User: The target is a PAAR domain-containing protein, and the binder is a 76-residue minibinder with three helices.

Target: MHYRNGREAINGDKVAQLETQSGKVTAIGTLQNATPGNDYCNGKIVVDGGQQYGPAIIIGACMCDCIHIEDLAAILEEKGLAKRPEGK

Starting binder: STLEEIIRFFQQAQVILHQLESGRESPEERRRLRARLREIVEEAREAQRRAEDDDPEVLELLIDTMEDFLRRGLNQ

Backbone model:
């Protein structure tokens, strides 16, 4: 399973979810429950705002719409990586 | 780092927006949540102004999204 930019997706990574058309960051959290060999919508992003804001929330995730948090700067430099690849 | 601080603010804003969008809060709770969301965005802007060692374009991308969260929260 691979992120939008082709980096291997690993459960436990901190990731950013991107809007398909604009590449805008719509969520940041921890990747969980992604299934090996599937780049589609089978993972979850766990968003934890801290105890004062209540329990963590869970957002559905498609690996092709996510990137590793370390790769955010690369998105700005490579405009095409901000869009979902066609057919996914 | 400033990026890590803004990421924490981003995650806080996500949770607050989620609560606002749930439709379960009283008018008083909604006012409190909207006020806190505004404070978080302001704190993120202040952290951005202090930034010396993080990518300014990444910070701006994140803060622009947080301002969108605030606009959405105000519509709740």

What is the site like?

Expert: It is largely nonpolar. The target offers Ala27, Ile28, Val47 and Ile57 on strands, Val25 on a loop, and Tyr53, Ile69, Ala73 and Leu76 on helices. The binder meets it mainly through helices 1 and 3. All structures and binding outcomes here are computed, with nothing measured in an experiment. Each variant is built from and compared with the incumbent, the best design so far, and its mutations carry forward only if it takes over.

User: What happens with leucine in place of the binder's Ile40 and glutamine in place of Leu62?

Expert: The calculation strongly disfavors the pair. Ile40 on helix 2 grazes target Tyr53, and Leu62 on helix 3 rests against target Val25. The variant has no reliable placement, possibly because polar glutamine suits that greasy contact poorly.

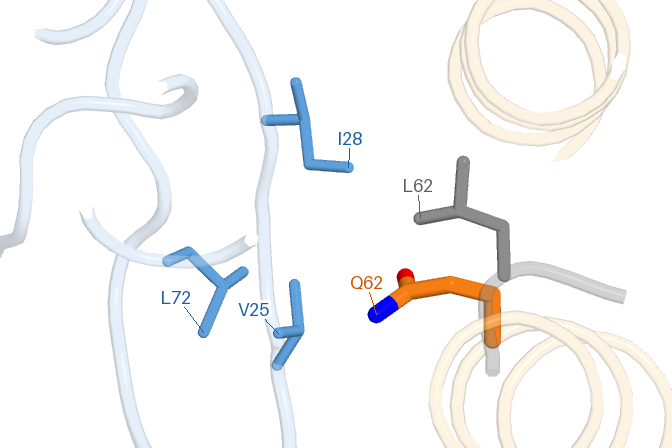
Glutamine (orange) in place of Leu62 (gray), with target Val25, Ile28 and Leu72 (blue). Here and below, any dashes link polar atoms that lie close in one sampled model; the description keeps to bonds found in a majority of the models.

User: And valine in place of Gln12, with isoleucine in place of Gln14?

Expert: This is expected to hurt. Both helix 1 positions keep their target neighbors, Gly49 and Tyr53 for position 12, Ala27 and Val47 for position 14. Isoleucine, however, cannot make glutamine's hydrogen bond to the target's Ile28 backbone, which may leave that backbone unpartnered.

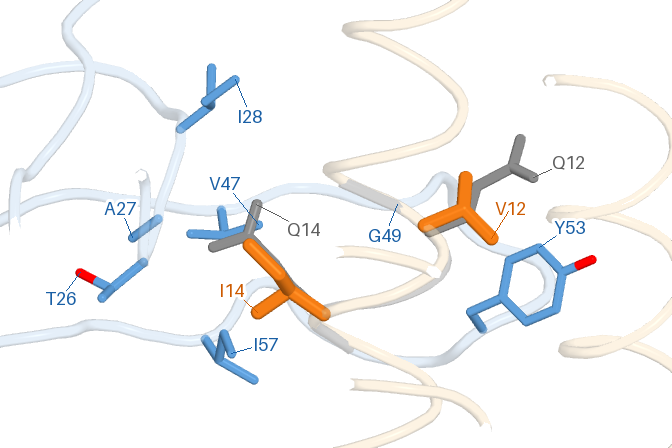
Valine in place of Gln12 and isoleucine in place of Gln14, with target Ile28, Val47 and Tyr53.

User: Methionine in place of Gln12, asparagine in place of Asp55 and alanine in place of Glu57?

Expert: The predicted effect is neutral, so the incumbent stays. Met12 keeps target Gly49 but loses Tyr53, and loop position 55 still only brushes target Ala73. On helix 3, position 57 trades a faint touch on target Leu76 for contact with Ala82. Added packing elsewhere may offset the loss.

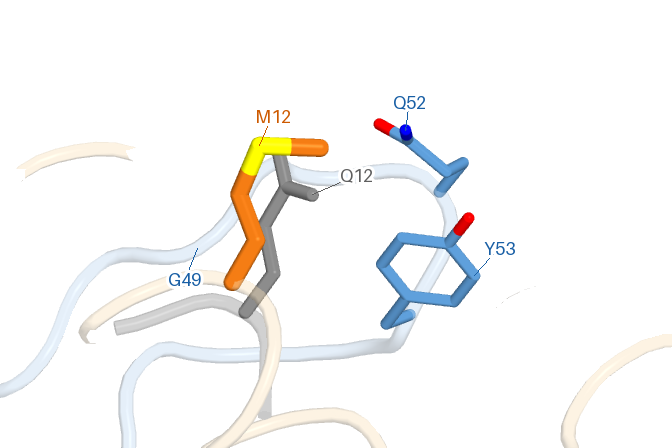
Methionine in place of Gln12, with target Gly49, Gln52 and Tyr53.

User: What about leucine in place of both Phe10 and His18, plus tyrosine in place of Asp55?

Expert: It underperforms badly in silico. On helix 1, Phe10 spans target Val25, Ala27 and Ile28, while His18 meets target Ile57. Losing the broad phenyl ring could matter, but there is no trustworthy pose to confirm it.

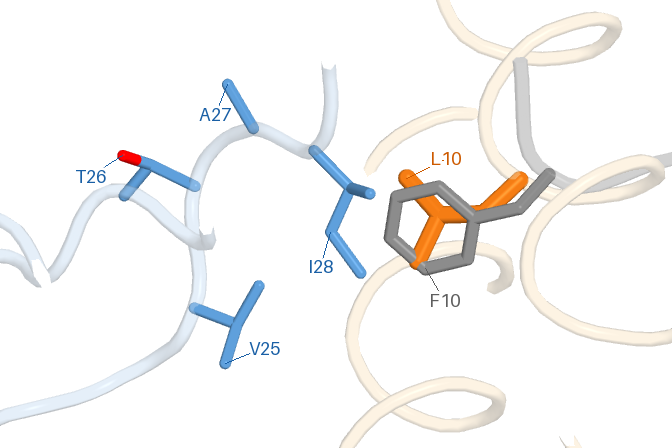
Leucine in place of Phe10, with target Val25, Ala27 and Ile28.

User: Leucine in place of His18 again, now with tryptophan in place of Asp64?

Expert: That is computed to be unfavorable. Leu18 retains target Ile57, and position 64 on helix 3 has no lasting target contact either way. The contacts do not explain the decline.

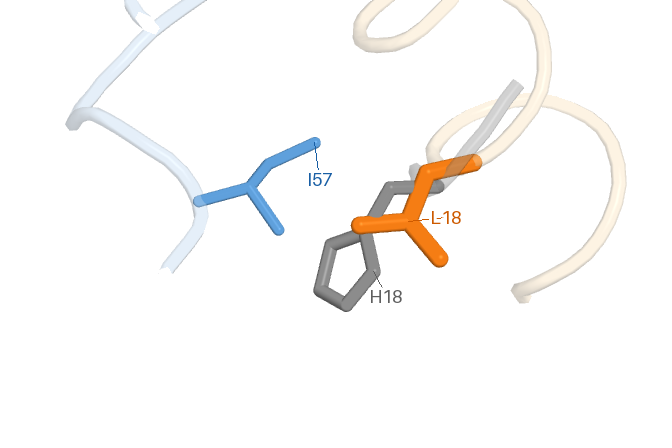
Leucine in place of His18, with target Ile57.

User: Tryptophan in place of Gln14, tyrosine in place of Ile40 and leucine in place of Phe69?

Expert: The predicted effect is strongly negative, and the binder's placement becomes uncertain. Ile40 and helix 3's Phe69 only skim the target, whereas Gln14 sits against its strands, where tryptophan may be too bulky.

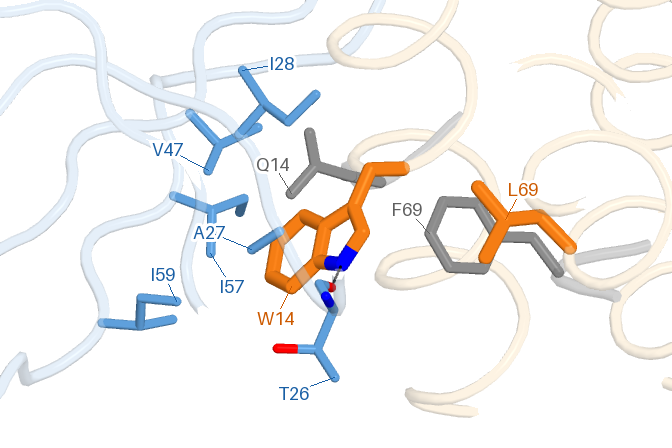
Tryptophan in place of Gln14 and leucine in place of Phe69, with target Thr26, Ala27 and Val47.

User: How does valine in place of Gln14 fare with phenylalanine in place of Val15?

Expert: It is expected to hurt greatly, and no dependable complex emerges. The incumbent's Val15 fits against target Val47 and Tyr53. A large ring might crowd that spot, while Val14 cannot supply glutamine's hydrogen bond.

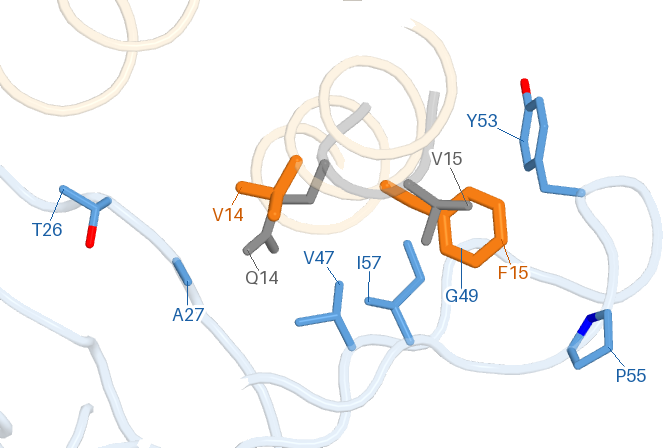
Valine in place of Gln14 and phenylalanine in place of Val15, with target Ala27, Val47 and Tyr53.

User: Glutamate in place of Asp68 and lysine in place of Phe69?

Expert: The variant underperforms in silico. On helix 3, the longer Glu68 turns a glancing contact with target Lys24 into a salt bridge, while Lys69 loses phenylalanine's light touch on target Thr26. The new charge pair may not repay the loss of the ring.

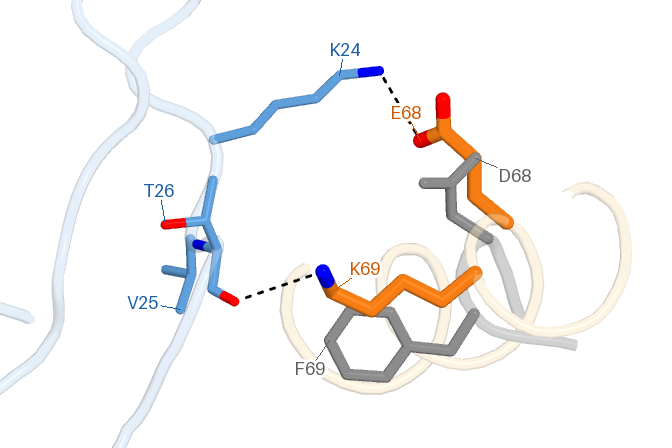
Glutamate in place of Asp68 and lysine in place of Phe69, with target Lys24 and Thr26.

User: Histidine in place of Asp55 and alanine in place of Val58?

Expert: The calculation favors this pair, making it the incumbent. His55 settles against target Ala73, which aspartate hardly reaches. On helix 3, Ala58 keeps target Ala73 and Leu76 but gives up Leu72. A smaller side chain may seat the helices more comfortably, though either mutation could be responsible.

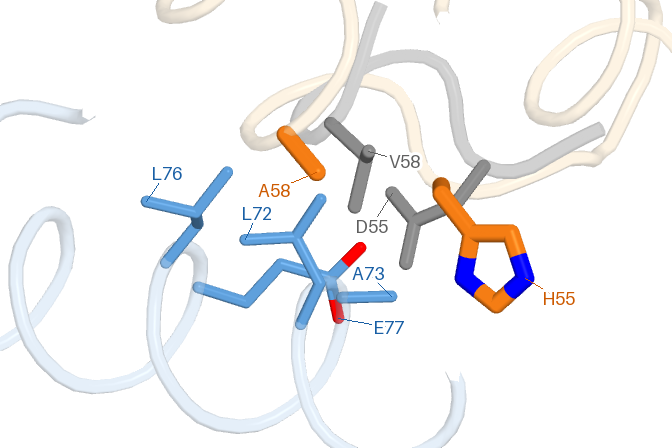
Histidine in place of Asp55 and alanine in place of Val58, with target Leu72, Ala73 and Leu76.

User: What of asparagine in place of Gln14 and lysine in place of Leu62?

Expert: They are computed to be highly unfavorable, leaving no credible pose. Leu62 lies against target Val25 and Leu76, nonpolar company for a charged lysine. Asparagine may also be too short to reach the target's Ile28 backbone.

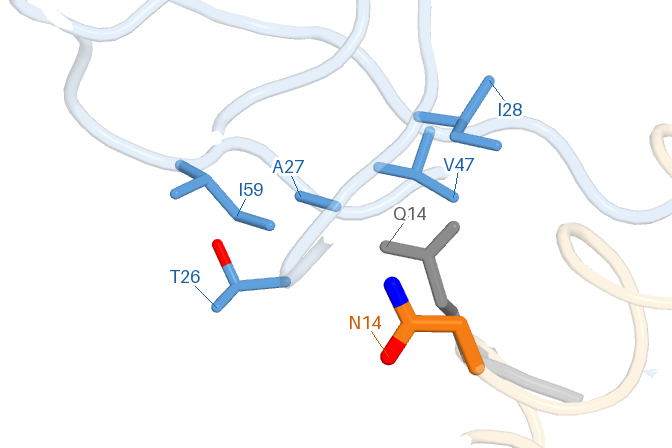
Asparagine in place of Gln14, overlaid on the earlier design's pose, with target Ala27, Ile28 and Val47.

User: Aspartate in place of Glu57 and alanine in place of Leu62?

Expert: A large negative effect is predicted. Asp57 keeps target Glu77 and adds Leu76, but Ala62 loses target Val25 and Leu76, and binder Gln11 slips off target Ile28. Leucine's nonpolar reach is probably missed.

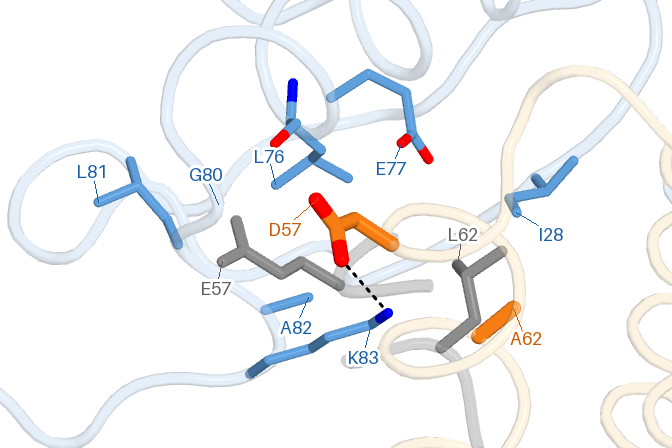
Aspartate in place of Glu57 and alanine in place of Leu62, with target Ile28, Leu76 and Glu77.

User: Aspartate in place of Pro56, threonine in place of Glu57 and leucine in place of Ala58?

Expert: These helix 3 mutations are expected to hurt. Positions 56 and 57 let go of target Glu77, with Thr57 shifting to target Leu76. Leu58 regains target Leu72, so reaching that residue is no guarantee of improvement.

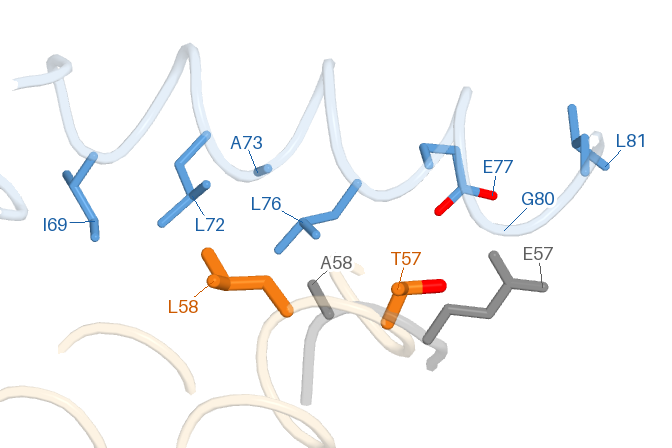
Threonine in place of Glu57 and leucine in place of Ala58, with target Leu72, Leu76 and Glu77.

User: And leucine in place of Phe10 with threonine in place of Phe69?

Expert: This is disfavored by the calculation. Leu10 holds target Ile28 but loses Val25 and Ala27, suggesting that the flat ring covers this surface better. Thr69 also leaves target Thr26, and binder Arg36 loses its hydrogen bond to target Tyr53.

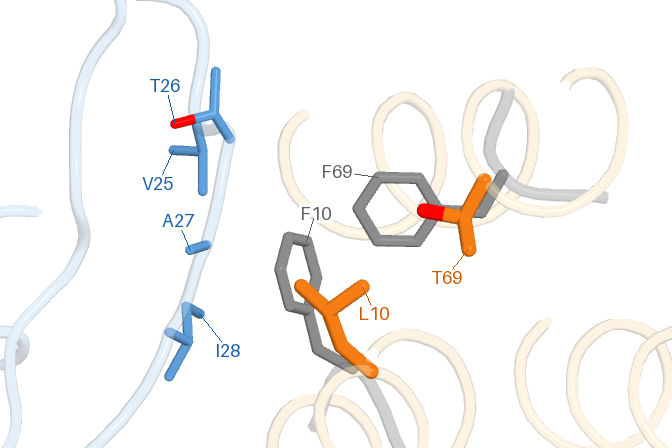
Leucine in place of Phe10 and threonine in place of Phe69, with target Val25 through Ile28.

User: Aspartate in place of Gln11 and methionine in place of Gln19?

Expert: This helix 1 pair underperforms severely in silico. Gln11 hydrogen-bonds to target Lys14 and leans on Ile28 and Val47. Asp11 forms a salt bridge with that lysine, but loses the packing and approaches target Asp48, which likely repels it. Met19 touches target Tyr53 without glutamine's hydrogen bond to its backbone.

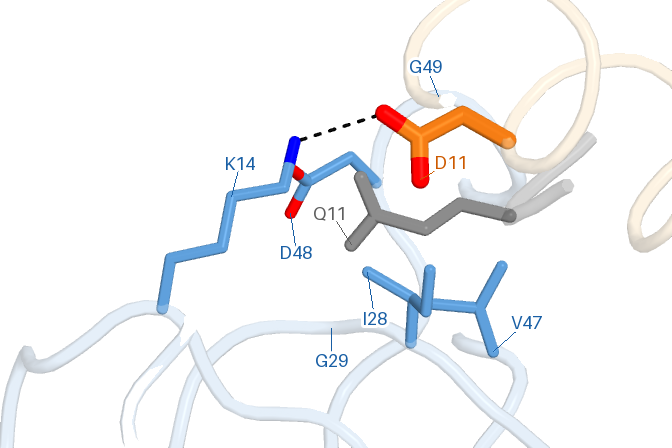
Aspartate in place of Gln11, with target Lys14, Ile28, Val47 and Asp48.

User: Valine in place of Ile7 and methionine in place of Gln12?

Expert: The predicted effect is negative. On helix 1, Val7 still meets target Ile28 and Ile69, and Met12 still meets target Gly49 and Tyr53. The contacts offer no clear cause.

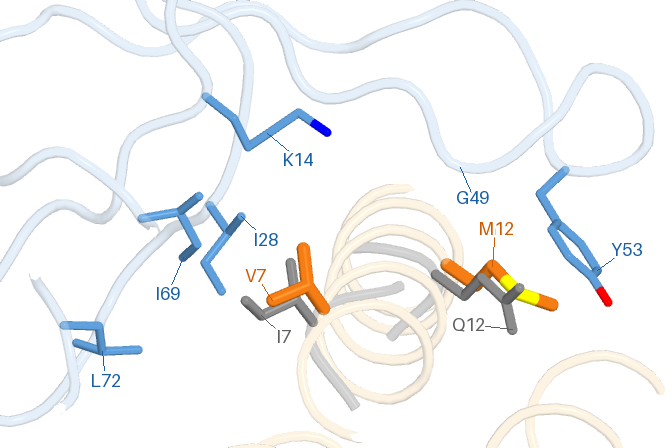
Valine in place of Ile7 and methionine in place of Gln12, with target Ile28, Tyr53 and Ile69.

User: Threonine in place of Ile7, alanine in place of Gln11 and aspartate in place of Glu57?

Expert: The calculation heavily disfavors them. Thr7 keeps isoleucine's nonpolar neighbors but brings them a hydroxyl. Ala11 loses the hydrogen bond to target Lys14 and most of glutamine's packing. These costs seem to outweigh Asp57's new hydrogen bond to the target's Gly80 backbone.

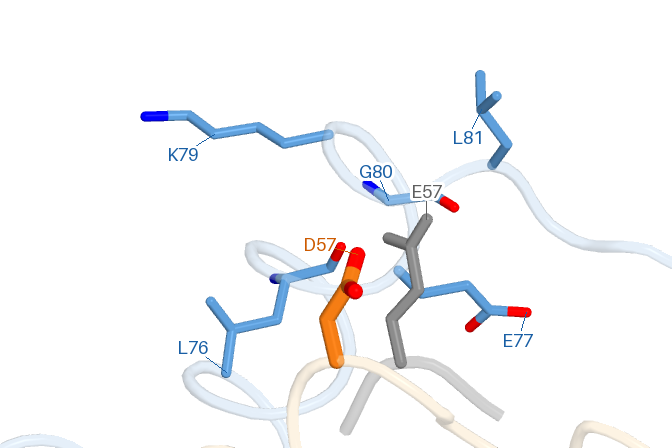
Aspartate in place of Glu57, with target Leu76, Glu77 and Gly80.

User: What about alanine in place of Glu28 and glutamate in place of Leu74?

Expert: They are expected to help, and both join the incumbent. Neither position, on binder helices 2 and 3 respectively, steadily touches the target before or after. Elsewhere, binder Arg36 moves its hydrogen bond from target Tyr53 to the Gln52 backbone, and binder Ile7 and Gln11 lose contact with target Ile28. Nothing here clearly explains the gain.

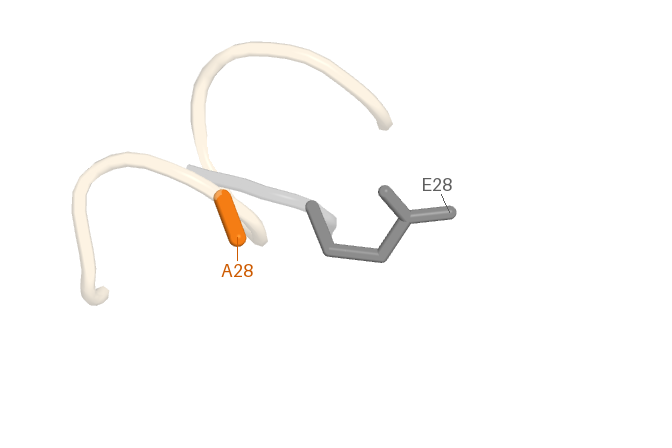
Alanine in place of Glu28, with no target residue near enough to draw.

User: Histidine in place of Gln14, alanine in place of His18 and valine in place of Leu61?

Expert: This variant outperforms in silico and becomes the incumbent. His14 keeps target Ala27 and Val47 and adds Ile57, which binder position 18 still touches as alanine. Position 14 loses its hydrogen bond to the target's Ile28 backbone, but binder Gln11 now makes one. On helix 3, Val61 meets target Val25 as well as Leu76. Ala18 may make room for His14, though no mutation can be credited alone.

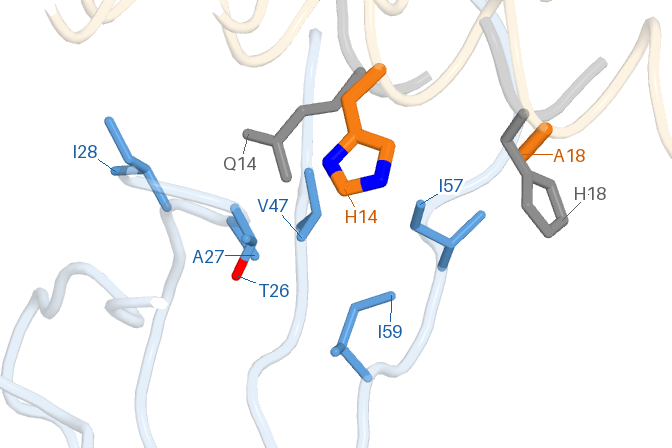
Histidine in place of Gln14 and alanine in place of His18, with target Ala27, Val47 and Ile57.

User: Alanine in place of Gln11 and threonine in place of Ile40?

Expert: The pair is computed to be very unfavorable, with no convincing bound arrangement. Alanine cannot reproduce Gln11's hydrogen bond to target Ile28, and threonine offers less nonpolar surface than Ile40, which now rests on target Tyr53. Either loss could contribute.

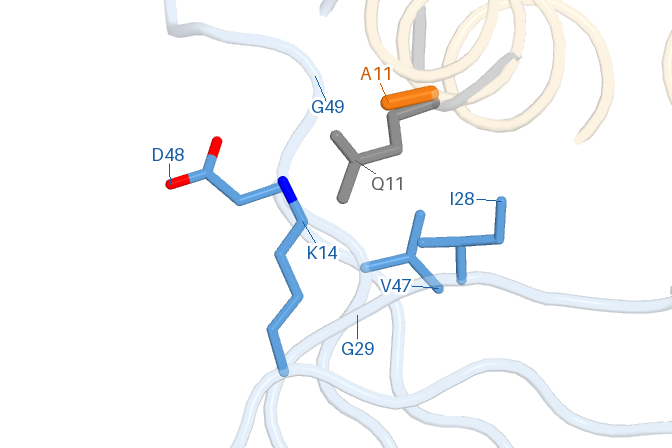
Alanine in place of Gln11, overlaid on the earlier design's pose, with target Lys14, Ile28 and Val47.

User: Which design comes out best?

Expert: The one carrying His14, Ala18, Ala28, His55, Ala58, Val61 and Glu74. It far outperforms the start in silico, and its interface is predicted with confidence.

Final binder: STLEEIIRFFQQAHVILAQLESGRESPAERRRLRARLREIVEEAREAQRRAEDDHPEALEVLIDTMEDFLRRGENQ

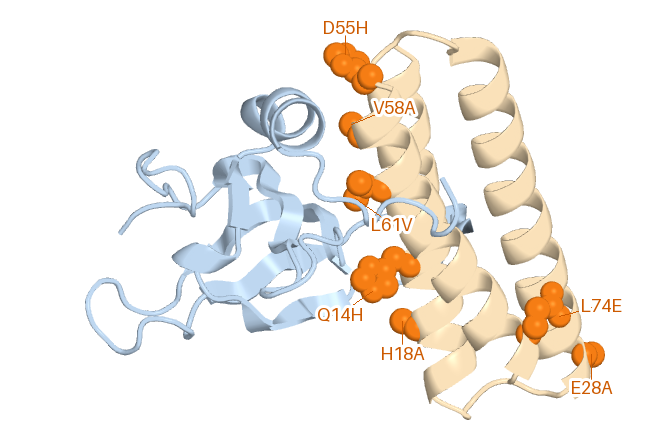
The final complex, with the target pale blue, the binder pale orange and side chains that differ from the start as orange spheres.

User: So what does this target want from a binder?

Expert: The predictions favor nonpolar cover from helix 1: Ile7 and aromatic Phe10 around target Ile28, and compact Val15 against target Val47 and Tyr53. Binder Gln11 and Gln19 add hydrogen bonds to the target's backbone, and His14 with small Ala18 covers target Ile57. Binder Gln12, Ile16, Arg36 and Ile40 surround target Tyr53. Farther along, His55 and small Ala58 meet target Ala73 and Leu76, while nonpolar Val61 and Leu62 cover target Val25.

The calculation disfavors variants that shorten binder Gln11, shrink Ile7 or Phe10, enlarge Val15, or make Leu62 small or polar. At position 14, histidine is the only replacement found in a favored variant, and a new salt bridge does not ensure a gain. Because the mutations come in groups, these preferences remain inferences.